A binder at this site had to fit a surface made mostly of loops, where acidic side chains and exposed backbone groups lay among tryptophans, prolines and aliphatic residues. The chemical problem was to cover the nonpolar parts while leaving the polar groups with partners. The target was a bacterial SUF system Fe-S cluster assembly protein, and the binder was a helical minibinder of 77 residues.

Target sequence: MSDHPISKNDEVERTRSSDEAAPTPAADESPCAQKENVVEPRDIEELKQDVVAVLQTVYDPEIPVNIQELGMIYDVTVSPEQDVLIQMTLTSPACPVAGSLPGEVEMKVAGVQGVRQAKVELVWDPPWTPDMMSEAAKLRLNMF

Starting binder sequence: SRARRIRREIRFLEQSLYYLMVVMSYMENRIRRRREEGYPEEEVRELEEEAERRTPGMRREMRRLRREIRRLRRELQ

Predicted starting complex, target first:
């Protein structure tokens, strides 16, 4: 019976470090690295086409074939609010770059004019197979 | 079911195997193509050295994957 001693050993001695007074020339005239406005309304089908085109600029880390031609993109959904969902897979569940490719996709899709936000959802079923590659990609890799 | 879980696991192992086969094929073919196209010998040699470094590990992994697939397939009998 008894006891719920949550073990806790939290004698914490915070030695604070001195916070140097960083120069704060935060003049708002600084350039904006981007357009800061809201997303302008766009035709959804045209926006989807632009998103698909950007996906063709993202490449597999080992093979010179973009992820669209590899068959890694399972679905692209663009909402009326111009939010984009990319459902995609990876060519191998143990791929060492598995953590970076979805982020690259999100960043590039989010940079398409008119995209309000982009999100990648990794999908593992069905697993990727080489048969999912486009015929052009198979020919380029000499996979007969 | 247990059988469905095993089949799903086999498919994931096969995915890894197929990807390694594609990568190895590409690495071999690019050396051949660059030599045929007359690329500088040094560039071709760099590709050959990369393949020599990576191919043994990839072949060991492919053998491991094939062995595990065979074991799981026997569990389905």
């Amino acid at each position: 019976m008894s006891d719920h001693p949550i073990s806790k050993n939290d004698e914490v001695e915070r030695t604070r470090s001195s916070d140097e007074a960083a120069p704060t020339p935060a003049a708002d005239e600084s350039p904006c690295a981007q357009k800061e406005n809201v997303v302008e309304p766009r035709d959804i089908e045209e926006l989807k086409q632009d998103v698909v085109a950007v996906l063709q600029t993202v490449y597999d880390p080992e093979i010179p074939v973009n992820i669209q031609e590899l068959g890694m993109i399972y679905d692209v959904t663009v909402s009326p609010e111009q939010d984009v969902l990319i459902q995609m897979t990876l060519t191998s569940p143990a791929c060492p770059v598995a953590g970076s490719l979805p982020g690259e996709v999100e960043m590039k899709v989010a940079g398409v004019q008119g995209v309000r936000q982009a999100k990648v959802e990794l999908v593992w079923d069905p697993p990727w197979t080489p048969d999912m590659m486009s015929e052009a990609a198979k020919l380029r890799l000499n996979m007969f | 079911s247990r059988a469905r879980r095993i089949r799903r696991e086999i498919r994931f192992l096969e995915q890894s195997l197929y990807y390694l086969m594609v990568v190895m094929s590409y690495m071999e073919n690019r050396i051949r193509r660059r030599r045929e196209e007359g690329y500088p010998e040094e560039e071709v040699r760099e590709l050959e050295e990369e393949a020599e470094r990576r191919t043994p590990g990839m072949r060991r992994e492919m053998r491991r994957l094939r062995r595990e697939i065979r074991r799981l397939r026997r569990e389905l009998q």

All structures and binding changes described here were computed, and none was measured in the lab. The starting model laid the binder's first helix across the site, while Arg54 on its second helix formed a salt bridge with target Glu62. Each round made a mutation in the template, meaning the best design up to that point.

Round 1 changed glutamine 15 to serine, and the variant was predicted to outperform the template as a binder. From the first helix, the glutamine had hydrogen bonded to the backbone of target Leu90 and Thr91 and lain against Thr91, Pro93, Pro127 and Trp128. Serine bonded to the backbone of Trp128 instead. The binder shifted, giving up the hydrogen bond from its Ser16 to target Ser92 and the contact between its Val22 and target Met143. The shorter side chain may have let the helix sit more comfortably despite these losses. Ser15 was carried forward.

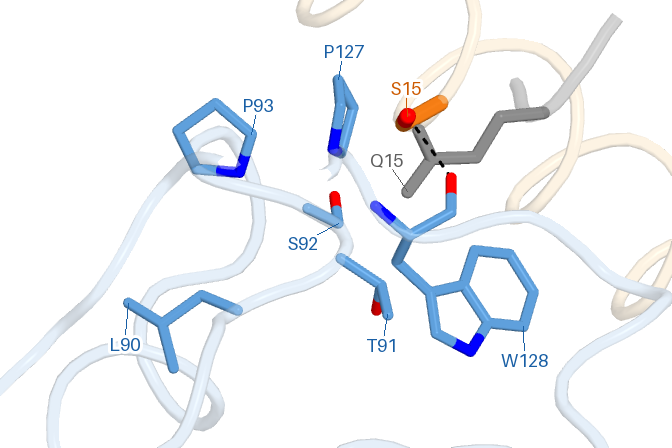
Glutamine 15 to serine, with the old side chain in gray, the new one in orange, and target residues including Leu90, Thr91 and Trp128 in blue. Throughout, dashed lines are the polar contacts of just the one model drawn; only those that persist from model to model count as bonds in the text.

Round 2 changed asparagine 29 to phenylalanine, and predicted binding moved in neither direction. The asparagine, further along the first helix, had only grazed target Leu141, Asn142 and Phe144. The ring rested against Leu141 and Asn142, and binder Val22 regained target Met143, but the extra contact brought no evident benefit. The template kept Asn29.

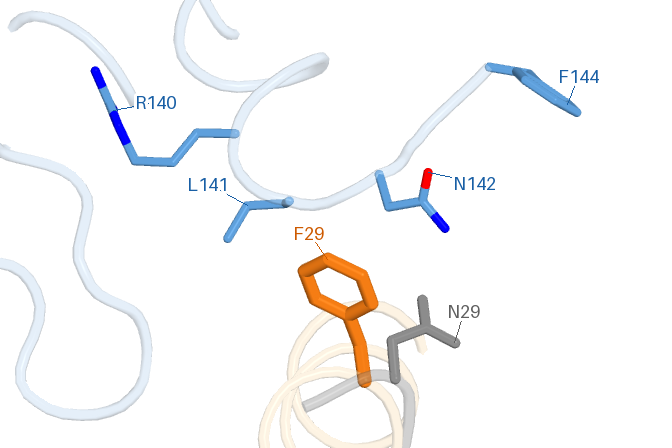
Asparagine 29 to phenylalanine, beside target Arg140, Leu141, Asn142 and Phe144.

Round 3 changed tyrosine 19 to histidine, and the short version was much worse expected binding. In the middle of the interface, the tyrosine had hydrogen bonded to target Asp60 and fitted among Asp60, Glu62, Thr91, Ser92 and Trp128. With histidine, the binder could not be placed reliably. The smaller ring probably could not reproduce the reach of the tyrosine hydroxyl toward Asp60, and Tyr19 stayed.

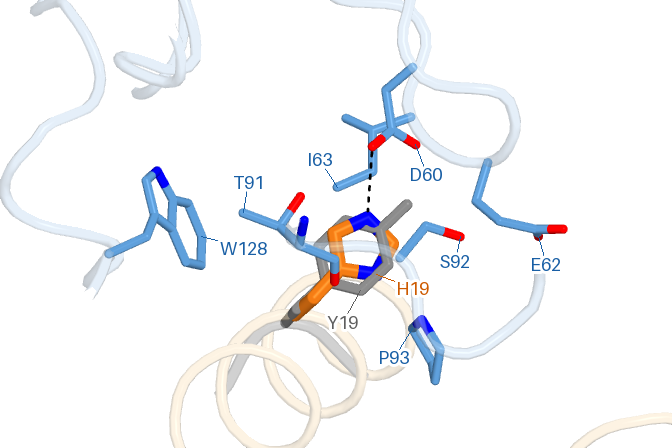
Tyrosine 19 to histidine, with target residues including Asp60, Glu62, Thr91 and Trp128.

Round 4 changed valine 23 to asparagine, which in terms of predicted binding was a large step backward from the template. The valine, a helical turn beyond binder Tyr19, had leaned on target Glu62, and the variant had no dependable modelled position. Glutamate has a nonpolar stem beneath its charge, which may suit a compact hydrocarbon better than an amide. Asparagine is also a poor helix former. Val23 was retained.

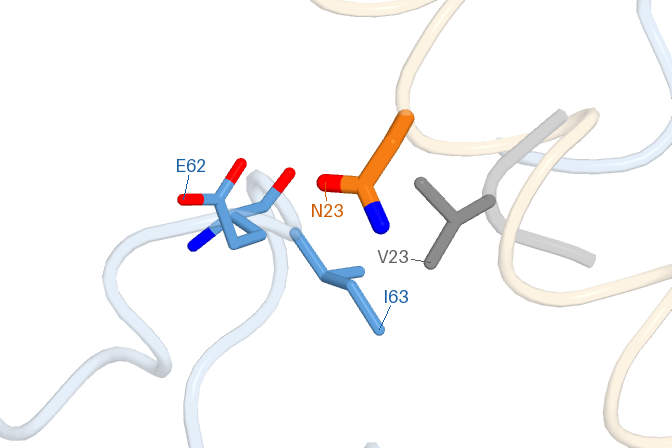
Valine 23 to asparagine, next to target Glu62 and Ile63.

For tyrosine 26 to histidine, in round 5, computed binding held steady. This first-helix tyrosine had covered target Ile63, Pro64, Leu141 and Phe144, whereas histidine reached only Pro64 and Leu141. The binder moved, bringing its Tyr19 and Val22 against target Ile63 and its Val22 against target Met143. Those neighbors may have made up for the smaller ring. The template was unchanged.

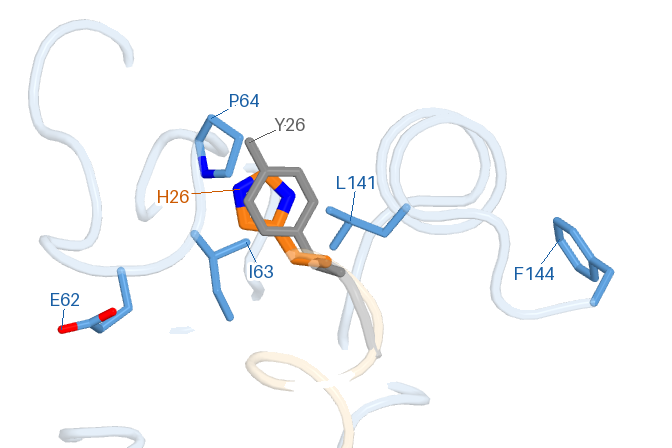
Tyrosine 26 to histidine, with target residues including Ile63, Pro64, Leu141 and Phe144.

Round 6 changed arginine 33 to alanine, which basically left predicted binding where it was. Near the end of the first helix, the arginine had hydrogen bonded to the backbone of target Asn142 and Met143 and lain along Met143 and Phe144. Alanine made no lasting contact, though binder Ser16 recovered its bond to target Ser92 and binder Val22 met Met143. The arginine's bonds to the target's tail were perhaps worth little, or the gains offset them. Arg33 remained.

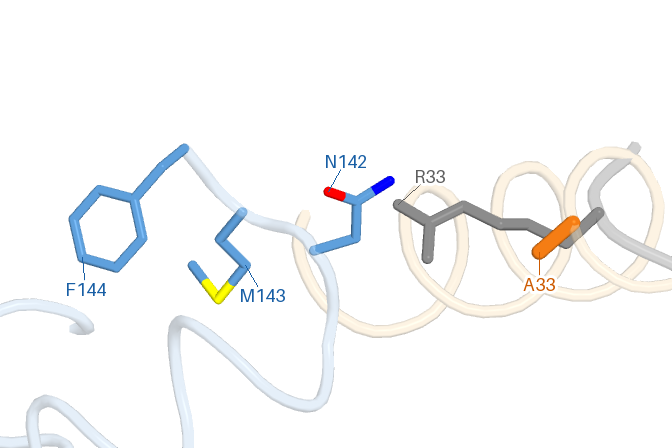
Arginine 33 to alanine, near target Asn142, Met143 and Phe144.

Round 7 changed arginine 5 to leucine, and the variant was predicted to match the template as a binder. Neither side chain held a persistent contact with the target from this early position in the first helix. The binder shifted and its Val22 picked up target Met143, but removing this charge seemed to matter little. The mutation was not kept.

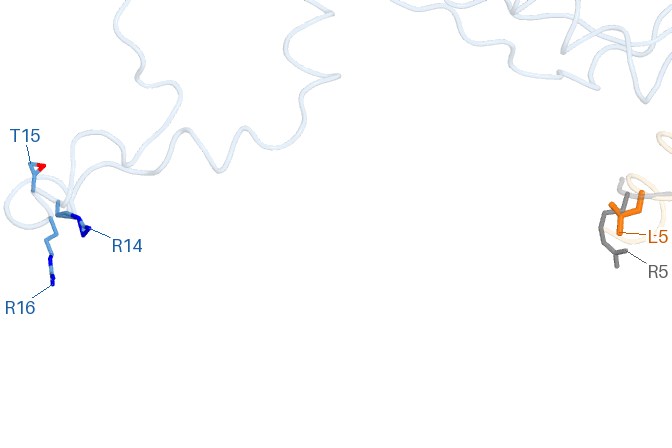
Arginine 5 to leucine, shown with the target's Arg14, Thr15 and Arg16.

Round 8 changed serine 16 to alanine, and modelled binding showed no clear direction. The serine had only brushed target Thr91, Ser92 and Pro93, and alanine was similarly light against Thr91 and Ser92. The binder settled differently, with its Asn29 bonding to the backbone of target Leu141. Since the serine hydroxyl had no steady bond to the target in this template, there was probably little to lose. Ser16 stayed.

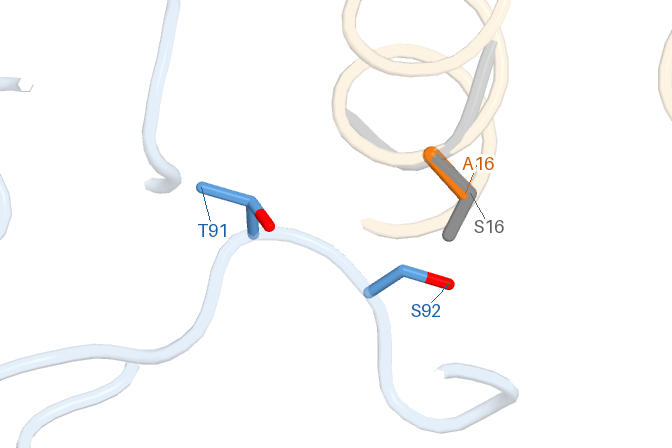
Serine 16 to alanine near target Thr91 and Ser92, with the old binder laid onto the new pose.

Round 9 changed tyrosine 19 to methionine, and the prediction, in short, was far worse binding. No trustworthy arrangement emerged to replace the one in which tyrosine bonded to target Asp60 and touched Glu62, Thr91, Ser92 and Trp128. Methionine is flexible and nonpolar, with neither a ring nor a hydrogen bond donor in its side chain. Hydrophobic bulk alone appeared insufficient, and the template kept its tyrosine.

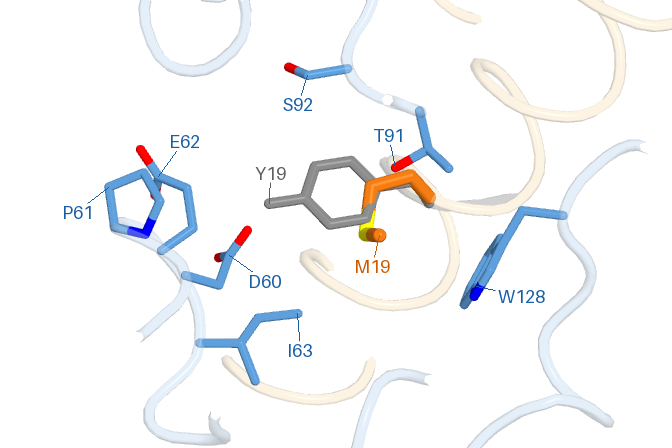
Tyrosine 19 to methionine, with target residues including Asp60, Glu62, Ser92 and Trp128.

Round 10 changed tyrosine 19 to phenylalanine, a large step backward from the template in computed binding. The ring still lay against target Asp60, Glu62, Thr91 and Trp128. As the binder shifted, the ring traded target Ser92 for Ile63, and binder Val22 gained target Met143, but the hydrogen bond to Asp60 was gone. Because phenylalanine lacks only the hydroxyl, this was the clearest evidence that the position depended on that bond, an inference that also fitted histidine and methionine. Tyr19 was retained.

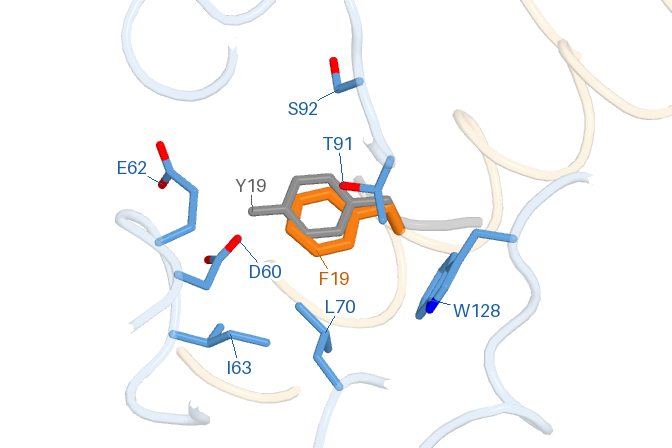
Tyrosine 19 to phenylalanine, with target residues including Asp60, Glu62, Ile63 and Trp128.

For arginine 11 to asparagine, in round 11, predicted binding was higher. The arginine, a turn before binder Ser15, had rested on target Pro127. Asparagine kept that contact, met target Trp124 and hydrogen bonded to its backbone. Binder Arg8 also reached Trp124 and binder Phe12 reached target Leu90, while target Trp128 gained packing from Ser15 and lost it from binder Tyr19. A short amide probably suited the exposed backbone and let this stretch of helix nestle in. Asn11 joined Ser15 in the template.

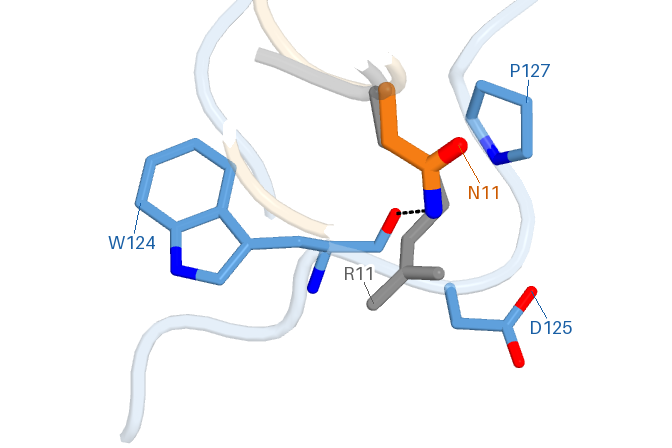
Arginine 11 to asparagine near target Trp124, Asp125 and Pro127, with the old binder laid onto the new pose.

Round 12 changed tyrosine 26 to tryptophan, which pushed expected binding essentially nowhere. Both rings covered target Ile63, Pro64 and Leu141, so the larger one found no new partner. Together with the histidine result, this suggested a nonpolar patch that accepted rings of several sizes. Tyr26 stayed.

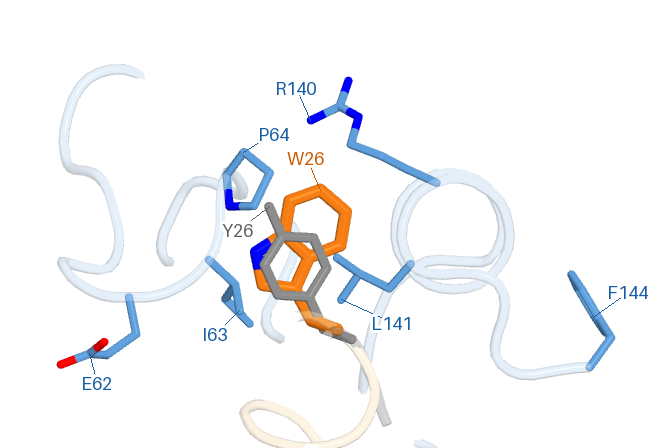
Tyrosine 26 to tryptophan, with target residues including Ile63, Pro64 and Leu141.

Round 13 changed asparagine 29 to tyrosine, and the template was predicted to remain the better binder. Tyrosine pressed against target Leu141 and Asn142, which the asparagine had only skimmed. Phenylalanine had made the same contacts without penalty, so the contacts did not explain the decline. Either the added hydroxyl or the different template could have been responsible. The mutation was dropped.

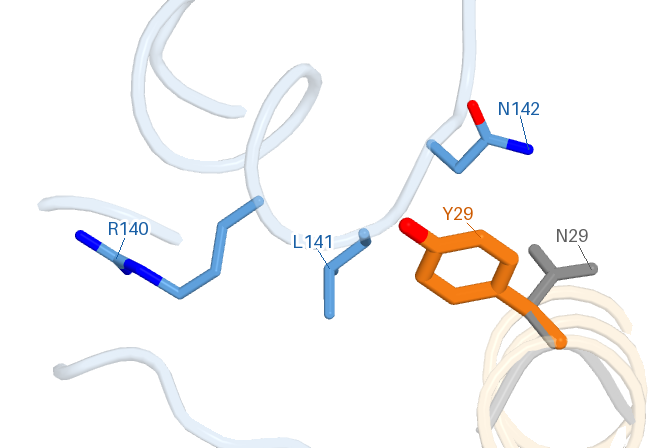
Asparagine 29 to tyrosine near target Arg140, Leu141 and Asn142, with the old binder laid onto the new pose.

Round 14 changed serine 15 to glutamine, restoring the starting residue, and the direction of predicted binding was sharply downward. Glutamine exchanged the serine's bond to the backbone of target Trp128 for its former bonds to Leu90 and Thr91, and again lay against Thr91, Pro93, Pro127 and Trp128. Binder Tyr19 regained Trp128. However, binder Asn11 lost its bond to target Trp124, and binder Arg8 and Phe12 parted from target Trp124 and Leu90, respectively. The longer side chain seemed to make its own contacts at its neighbors' expense, and Ser15 was kept.

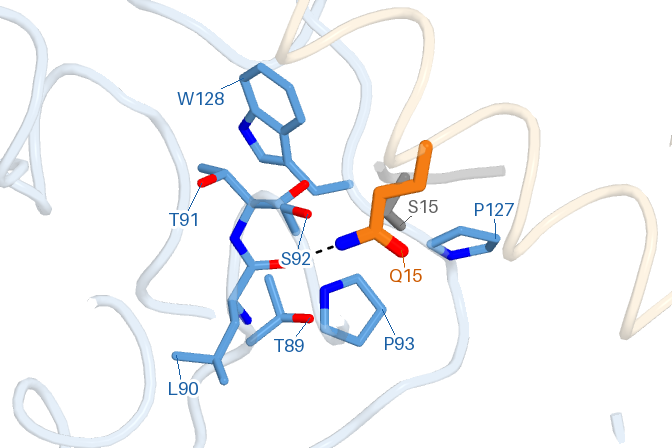
Serine 15 to glutamine, with target residues including Leu90, Thr91, Pro127 and Trp128.

Round 15 changed isoleucine 31 to leucine, and the short version was no expected change in binding. Neither residue kept up any contact with the target from this part of the first helix. An exchange of similar hydrocarbons away from the interface presumably disturbed little, and the template kept Ile31.

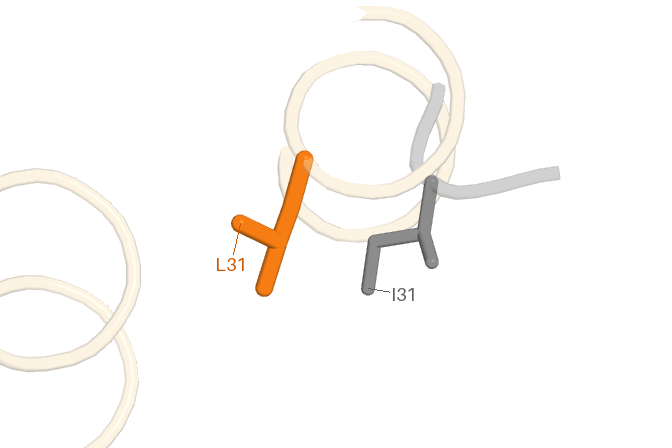
Isoleucine 31 to leucine, with no target residue close enough to be drawn.

Round 16 changed arginine 8 to aspartate, which in terms of modelled binding was an improvement over the template. Both side chains lay against target Trp124 at the edge of the interface, so the contacts did not account for the gain. One possibility was that a negative charge eased repulsion within the binder's arginine-rich opening turns. Asp8 was carried forward.

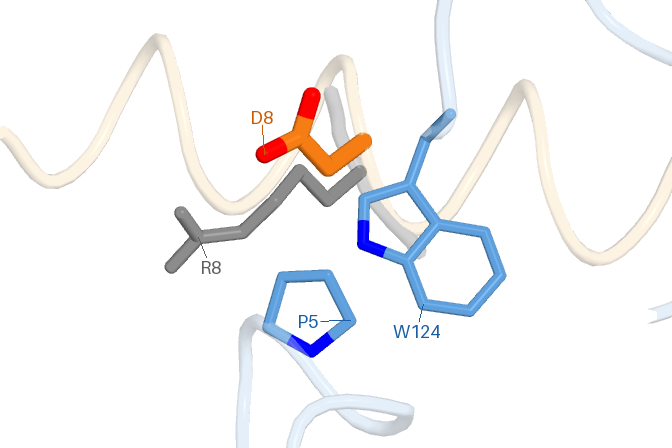
Arginine 8 to aspartate, shown with the target's Pro5 and Trp124.

For valine 22 to glutamate, in round 17, predicted binding was much lower. The valine had sat against target Pro130 from the middle of the first helix, and the variant could not be positioned with any confidence. In other models the valine had also touched target Ile63 and Met143, so glutamate probably brought a charge into nonpolar surroundings, where shedding its water would be costly. Val22 stayed.

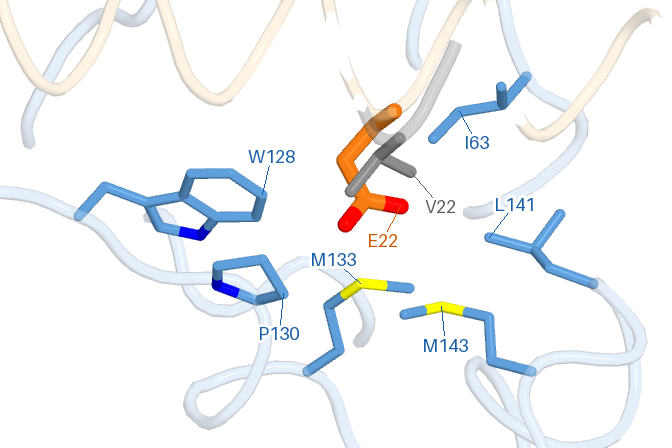
Valine 22 to glutamate near target residues including Ile63, Pro130 and Met143, with the variant laid onto the earlier design's pose.

The best design was the template from round 16, which combined arginine 8 to aspartate, arginine 11 to asparagine and glutamine 15 to serine. It was predicted to bind far better than the starting design, and its interface was modelled with confidence.

Final binder sequence: SRARRIRDEINFLESSLYYLMVVMSYMENRIRRRREEGYPEEEVRELEEEAERRTPGMRREMRRLRREIRRLRRELQ

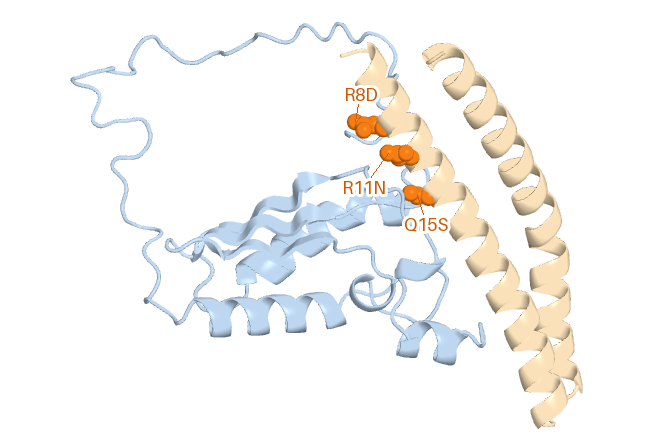
The whole final complex, with the target in pale blue, the binder in pale orange and the side chains that differ from the start as orange spheres.

The predictions favored a helix anchored by tyrosine at binder position 19, with its hydroxyl bonded to target Asp60. Beside it, they favored compact nonpolar side chains, with Val22 against target Pro130 and Val23 against target Glu62. Short polar residues did best facing the target's backbone, with Asn11 bonding to target Trp124 and Ser15 to target Trp128. Aspartate was preferred to arginine at position 8, for uncertain reasons, and position 26 accepted each ring tried over target Pro64 and Leu141. The final model also set binder Phe12 against target Ser92, Pro93 and Trp124, binder Tyr18 against target Trp128, Thr129 and Pro130, and binder Arg54 in a salt bridge with target Glu62, although no mutation tested these positions.

The substitutions tried at binder positions 5, 16, 31 and 33 made little computed difference, and aromatic bulk at 29 was neutral at best. What the predictions most strongly disfavored was replacing Tyr19, even with phenylalanine, putting a carboxylate at 22 or an amide at 23, and lengthening position 15 to glutamine once Asn11 was in place.